# A nanobody against a Tse2 toxin domain

The surface this nanobody covers combines a helix bearing positive and hydrophobic side chains, several largely polar strands, and the surrounding loops. It belongs to a Tse2 ADP-ribosyltransferase toxin domain-containing protein from leotiomyceta. All structures and outcomes here are computed predictions, and none has been measured.

Target sequence: MSKFIQSYTTIPKELFRLNNGPAVRLRAYPGPQRPTGLFDLLTYSGNVRPKALSPTTYMAPNGASMRPNTPKMHRLVDALRGNSIRIYSIPAGSPIPDDLILVHEFKDHYSLQARKEMTLDDLNTKITCFLGGRGKCLTKEEWLRLYPEPTETE

Starting nanobody: QVQLQESGGGLVQAGGSLRLSCTTSGFLSRFTVMSWFRQAPGEEREFVGAIRVADGKTDYADSVEGRFTISRDNAKNTFYLQMNSLKTEDTAVYYCARGVNLGDYRGADILILVWGQGTQVTVSS

This is the structural model for those sequences.
Amino acid sequence: MSKFIQSYTTIPKELFRLNNGPAVRLRAYPGPQRPTGLFDLLTYSGNVRPKALSPTTYMAPNGASMRPNTPKMHRLVDALRGNSIRIYSIPAGSPIPDDLILVHEFKDHYSLQARKEMTLDDLNTKITCFLGGRGKCLTKEEWLRLYPEPTETE
Amino acid sequence: QVQLQESGGGLVQAGGSLRLSCTTSGFLSRFTVMSWFRQAPGEEREFVGAIRVADGKTDYADSVEGRFTISRDNAKNTFYLQMNSLKTEDTAVYYCARGVNLGDYRGADILILVWGQGTQVTVSS
């Protein structure tokens, strides 16, 4: 089912990514670790294809989830357990690299994706570098201190 | 801090059955997904199956569907992997994993937060 409101080449509002550890490690299908129903994107002969170039051909999932500071984001953060949690914060206005694109899919859900064909390893590296270079990498406790209440609706 | 404890591994003959348990500490939100993975020597960790806390819906790898069943003890924070019709190919260290479903799509954006330490299952011919 298509979920495409708008795409962006500049971050339109402050967004956050919930991550296990500092490296982004998207899970592909097909793959030995992510069969049907438990994956972040499809690969074709090990490559990720861009799917945000046209709303009419858009297919989800195809990227890394991001959300603004909403009640849903807070419920998700509250559900996280363990000390390896990292929350990337990326400010509004941050230019998105030419080989990445951001899609607003529905409600408060955004997806950071490949804009051109690349390997999964390349995509993971590019997203990790983008979030780490333009943003802050926070622990759960640091994030809750800086963002104690939602500031946007879902 | 969330902790996971697997138990129930052991040696079993091909065609036999074994039940693994995973006990988790702490609050289980409706976003929680409990999963089983396995890893044979020299291979990558392989998805086995998962159960969603919110509605009890399960999903399985093709290689185990029809033979393995995941269930939950509603009175406890304990999840089970019932393994039937075991084959030598099922020999592996089995890991329980606790994750959070971040997406609104089937299977998308599941973040694995915590891994158990694993329990050995050996299936002899």

Each variant is made from and compared with the reference, the best design so far, which is initially the starting nanobody.

## CDR3 and the helix patch

Q: Binder Asp59 in CDR2 grazes target Thr36, and Val100 in CDR3 rests against target Ala79 and Leu80. What is D59S/V100W likely to do to binding?

A: Likely diminish it, so the reference stands. No reliable bound arrangement emerges. Tryptophan may be too bulky for the end of the helix, though the two swaps cannot be separated.

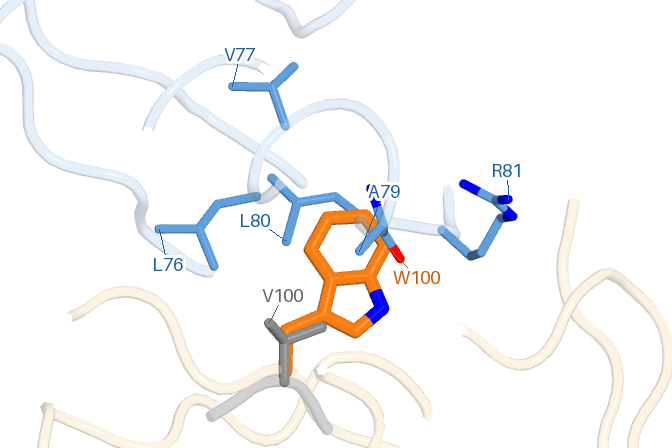
V100W laid onto the reference pose near target Ala79, Leu80 and Arg81, with the old side chain gray, the new one orange and target residues blue. Throughout, dashed lines are the polar contacts of just the one model drawn; only those that persist from model to model count as bonds in the text.

Q: In CDR3, Tyr105 touches target Lys3, Ala60 and Phe106 and hydrogen-bonds to Glu105. Binder Asp109 meets target Ser65, near the like-charged Asp40. Does binding rise after Y105F/D109L?

A: No, it is predicted to fall, and the variant cannot be placed with confidence. Losing tyrosine's hydrogen-bonding hydroxyl could be responsible, as could putting leucine among polar groups.

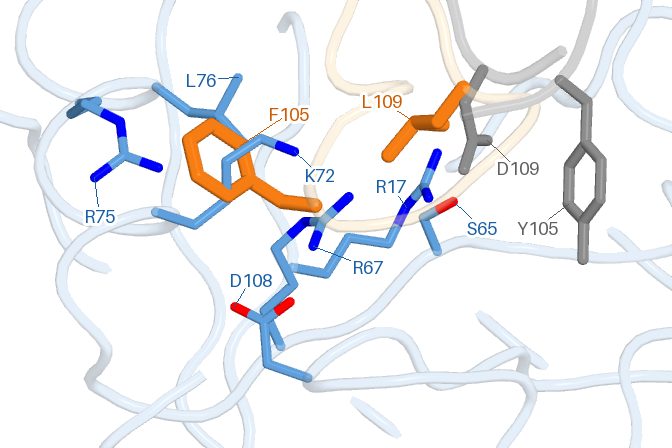
Y105F/D109L laid onto the reference pose, with target residues including Arg17, Ser65 and Arg67.

Q: Phe31 in CDR1 lies along target Lys72, Arg75, Leu76 and Ala79, while Leu111 in CDR3 contacts target Leu18 and Asn20. Does F31Q/L111T improve binding, or is it a liability?

A: It is a predicted liability, with no dependable docking. Both swaps trade hydrophobic side chains for smaller, polar ones, which probably cover these patches less well.

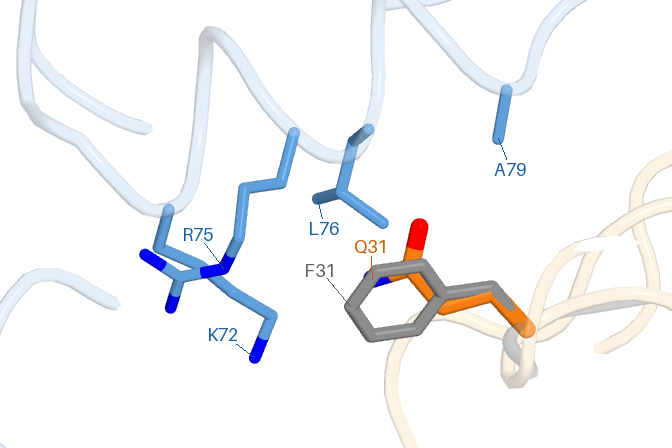
F31Q laid onto the reference pose beside target Lys72, Arg75, Leu76 and Ala79.

Q: In CDR3, Gly103 only brushes target Arg67, and Ile110 leans on target Leu38 while its backbone hydrogen-bonds to Arg27. Does G103S/I110V make the nanobody bind better?

A: Yes, predicted binding goes up greatly, and this becomes the reference. Ser103 reaches target His109, while Val110 keeps isoleucine's contacts. Binder Glu46 gains target Pro32, and binder Leu102 leaves target Leu76. Serine may steady the loop, or valine may fit more easily.

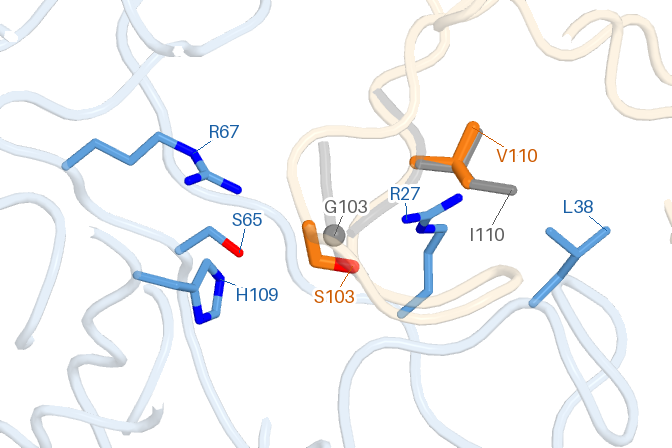
G103S/I110V with target Arg27, Leu38, Ser65, Arg67 and His109.

Q: Phe27 in CDR1 skims target Arg81, and binder Val100 sits by target Ala79 and Leu80. What happens to binding with F27I/V100E?

A: Predicted binding deteriorates sharply, leaving no trustworthy complex. Burying a charge against hydrophobic residues is a plausible cost, although losing the Phe27 ring may also matter.

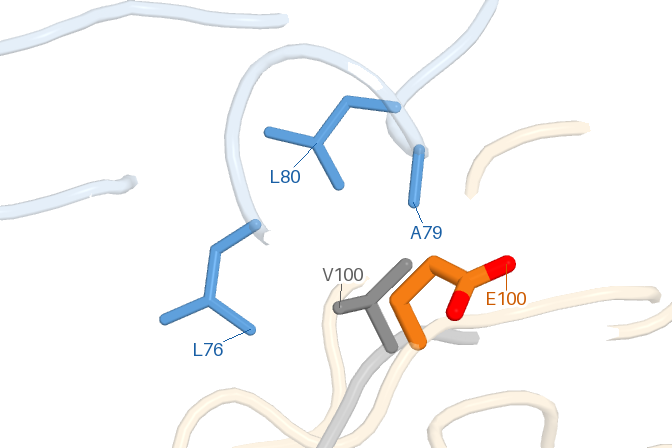
V100E beside target Leu76, Ala79 and Leu80.

## In and beneath CDR1

Q: Binder Arg30 lies close to another positive side chain, target Arg75. What is R30E likely to do to binding?

A: Likely next to nothing, so the swap is not kept. Glu30 forms a salt bridge with Arg75, but binder Glu46 and Phe47 lose contacts with target Pro32, and binder Gly107 loses its backbone hydrogen bond to target Gly37. These changes may offset one another.

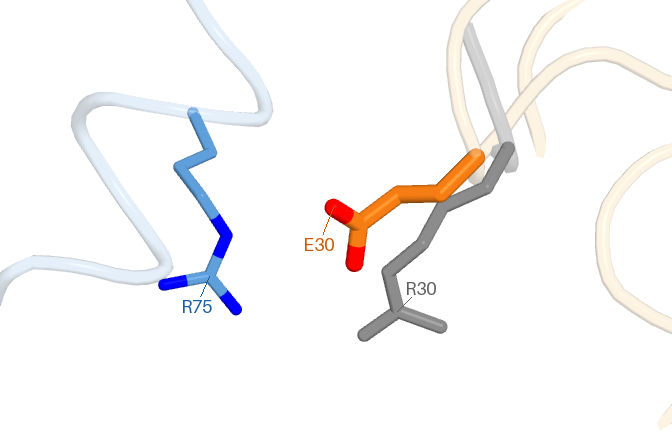
R30E opposite target Arg75.

Q: Met34 in CDR1 has no lasting contact with the target. Does binding rise after M34I?

A: No, computed binding falls. Ile34 makes no steady contact either, yet binder Gly107 loses backbone hydrogen bonds to target Gly37 and Phe39. Direct contacts do not explain this. The position usually faces the nanobody core, where a branched side chain might shift the loops.

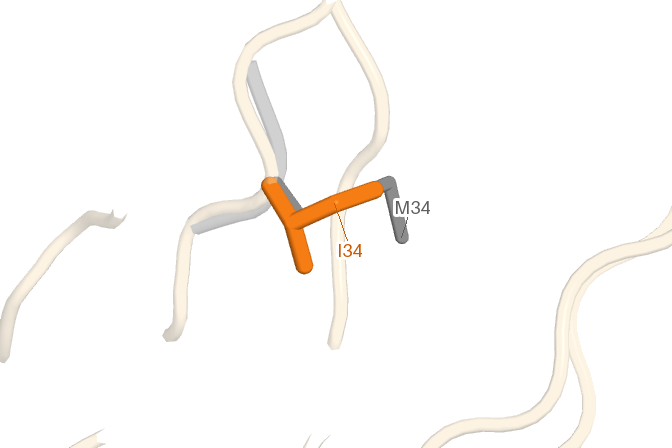
M34I, with no target residue close enough to draw.

## The strands and the helix face

Q: Binder Leu111 rests on target Asn19 and Asn20, both in a strand. Does L111F improve binding, or is it a liability?

A: It is a severe predicted liability, and no convincing pose remains. Since this is the only swap, the site probably lacks room for a rigid aromatic ring.

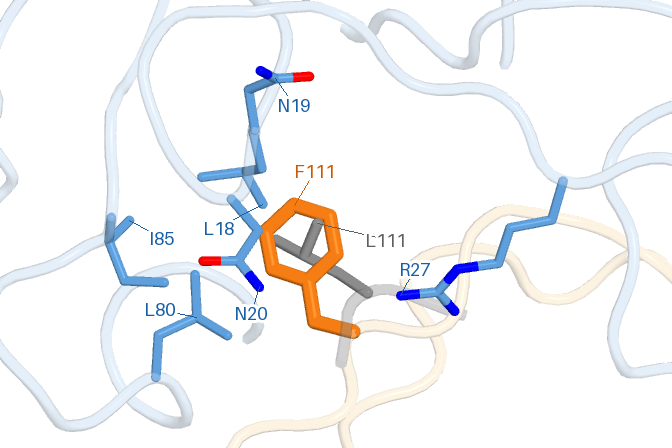
L111F among target Leu18, Asn19, Asn20, Arg27, Leu80 and Ile85.

Q: Asp104 in CDR3 forms salt bridges with target Arg67 and Lys72 and touches Phe106. Binder Tyr105 contacts target Lys3, Ala60 and Phe106 and hydrogen-bonds to Glu105. Does D104L/Y105W make the nanobody bind better?

A: No, it is expected to bind far worse, and its placement becomes uncertain. Leucine cannot form salt bridges, while tryptophan adds bulk and lacks the hydroxyl. Either could account for the drop.

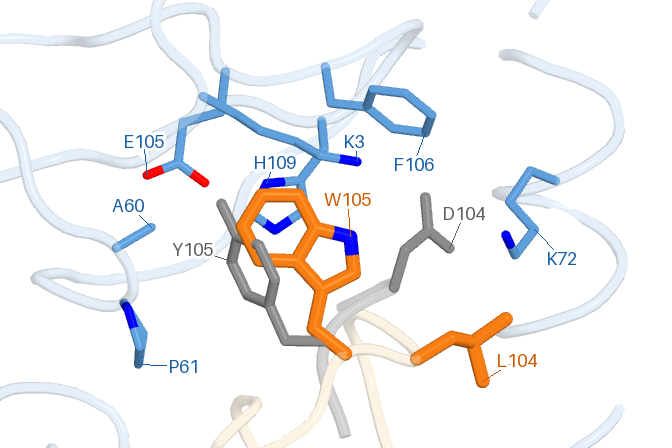
D104L/Y105W near target Lys3, Ala60, Lys72, Glu105 and Phe106.

Q: Binder Arg30 still faces target Arg75, and binder Leu111 covers target Asn19 and Asn20. What happens to binding with R30E/L111I?

A: Predicted binding improves, and both swaps enter the reference. Glu30 pairs with Arg75, Ile111 keeps both asparagine contacts, and binder Tyr105 gains target His109. Binder Val2, Glu46 and Ile112 lose interactions with target Arg81, Pro32 and Asn20, respectively. Because R30E alone is neutral, the gain seems to need isoleucine's shape, by itself or together with the salt bridge.

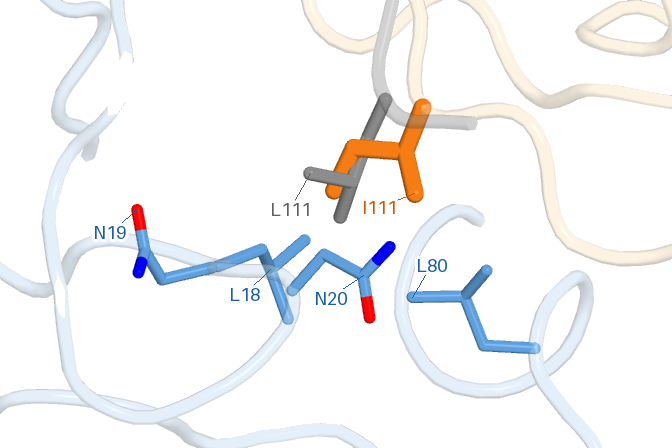
L111I against target Leu18, Asn19, Asn20 and Leu80.

Q: Binder Phe31 lies on target Lys72, Arg75 and Leu76, and binder Ile111 on target Asn19 and Asn20. What is F31L/I111V likely to do to binding?

A: Likely diminish it greatly, with no well-defined complex. Both side chains stay hydrophobic but shrink, suggesting that size or shape matters at one site or both.

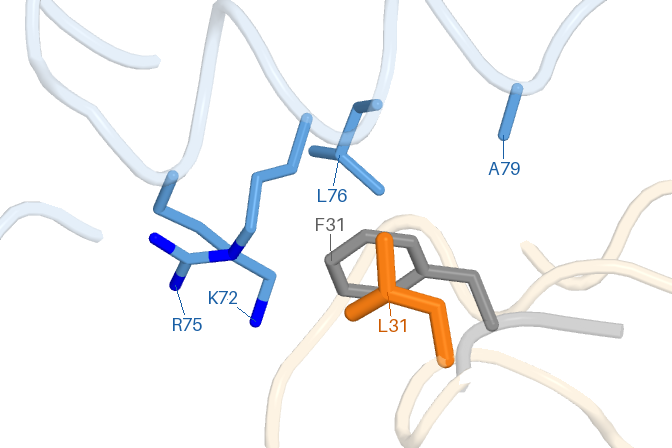
F31L beside target Lys72, Arg75, Leu76 and Ala79.

## The loops and charged patches

Q: Ala108 in CDR3 touches Pro61 in a target loop. Does binding rise after A108G?

A: Yes, modelled binding rises, and Gly108 joins the reference. Its backbone hydrogen-bonds to that of target Gly37. Binder Phe37 and Phe47 gain contacts with target Leu38 and Phe39, respectively, and binder Asp59 bonds to the backbone of target Thr36. Glycine's flexibility may let the nanobody settle closer to this stretch.

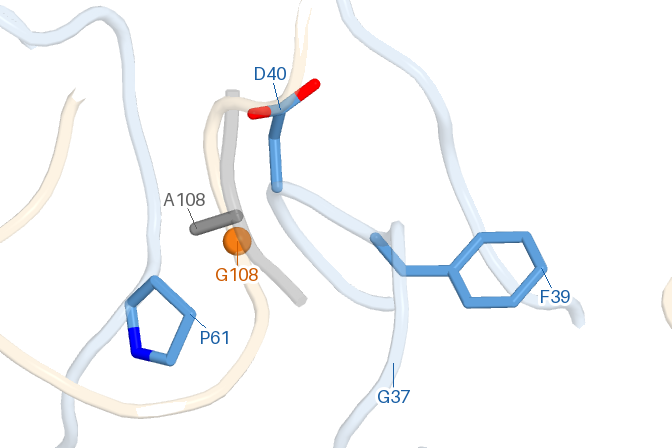
A108G with target Gly37, Phe39, Asp40 and Pro61.

Q: Binder Asp104 bridges target Arg67 and Lys72 and touches Phe106, but also lies near the target's negative Asp108. Does D104N improve binding, or is it a liability?

A: It is a predicted liability, so aspartate stays. Asn104 retains Phe106 and hydrogen-bonds to Lys72, but the salt bridges vanish, as do the newly gained contacts with target Thr36, Gly37 and Phe39. Attraction to the positive pair apparently outweighs repulsion from Asp108.

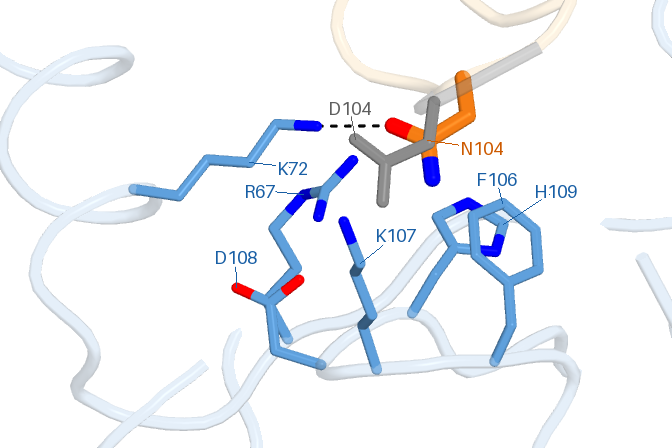
D104N near target Arg67, Lys72, Phe106 and Asp108.

Q: Binder Phe31 contacts target Arg75 and Leu76, and Leu113 in CDR3 meets target Leu80. Does F31Y/L113I make the nanobody bind better?

A: No, it is predicted to bind worse. Tyr31 adds target Lys72 and a hydrogen bond to Arg75, while Ile113 trades Leu80 for target Arg81. Despite some gains elsewhere, binder Phe47 loses target Phe39, and binder Asp59 its bonds to target Thr36. Leaving hydrophobic Leu80 may be costly, but neither swap is tested alone.

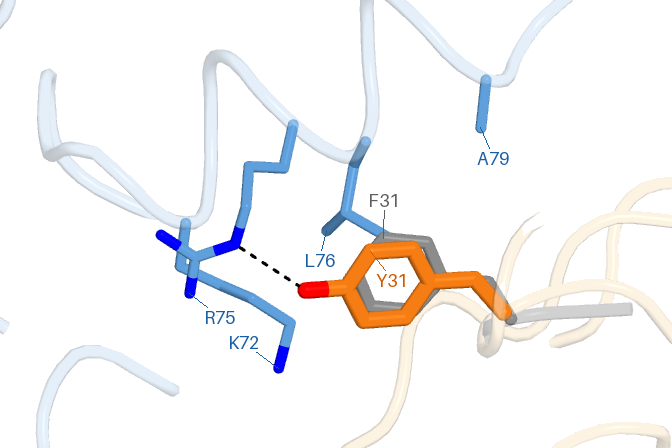
F31Y against target Lys72, Arg75, Leu76 and Ala79.

Q: Binder Asp109 forms a salt bridge with target Arg17 and hydrogen-bonds to Ser65 and, through its backbone, to the like-charged Asp40. Binder Ile111 touches target Asn19, Asn20 and Leu80. What happens to binding with D109E/I111L?

A: Predicted binding improves, making this the reference. Glu109 keeps the Arg17 bridge and Ser65 bonds and now lies against target Leu26 and Asp40. Leu111 retains only the asparagines. Binder Val2, Ala50 and Leu102 gain target Arg81, Leu38 and Ser65, respectively, while hydrogen bonds to the backbone of target Thr36 and Gly37 are lost. Glutamate's longer reach may help, though its effect is not isolated from leucine's return.

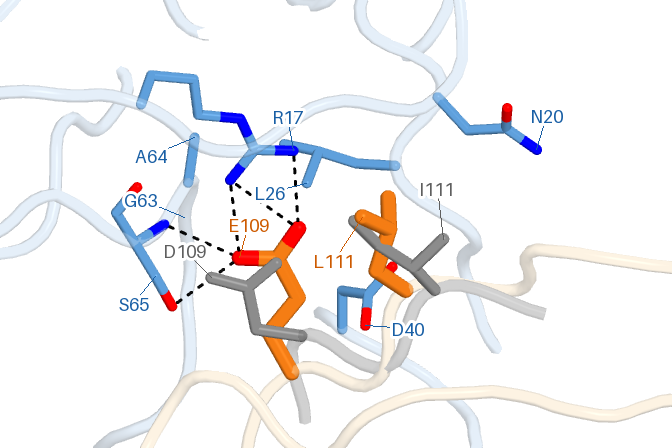
D109E/I111L with target Arg17, Asn20, Leu26, Asp40 and Ser65.

## The whole interface

The best design overall carries R30E/G103S/A108G/D109E/I110V and is predicted to bind far better than the start.

Final nanobody: QVQLQESGGGLVQAGGSLRLSCTTSGFLSEFTVMSWFRQAPGEEREFVGAIRVADGKTDYADSVEGRFTISRDNAKNTFYLQMNSLKTEDTAVYYCARGVNLSDYRGGEVLILVWGQGTQVTVSS

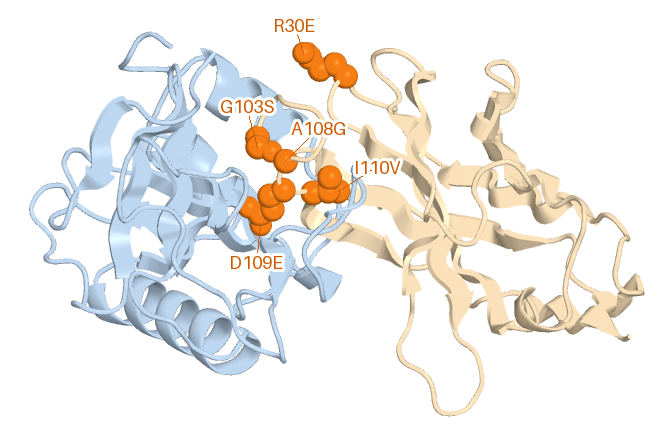
The final complex, with the target pale blue, the binder pale orange and side chains that differ from the start as orange spheres.

The predictions favor an interface carried by CDR3, with acidic side chains facing the target's positive ones: Asp104 toward Arg67 and Lys72, and Glu109 toward Arg17. Binder Glu30 likewise complements target Arg75, though it brings no gain alone. Within CDR3, the favored combination also includes Ser103, Tyr105 with its hydroxyl toward target Glu105, flexible Gly108, and Val110 on target Leu38.

The favored hydrophobic residues are closely sized to their sites: binder Phe31 on the helix, Val100 and Leu113 at target Leu80, and leucine or isoleucine at 111 over target Asn19 and Asn20.

Single swaps argue against an aromatic ring at binder position 111, removing the charge at 104, or replacing Met34 with isoleucine. Paired swaps suggest, less firmly, avoiding bulk or charge at 100, smaller side chains at 31 and 111, a hydrophobic residue at 109, and other aromatics in place of Tyr105.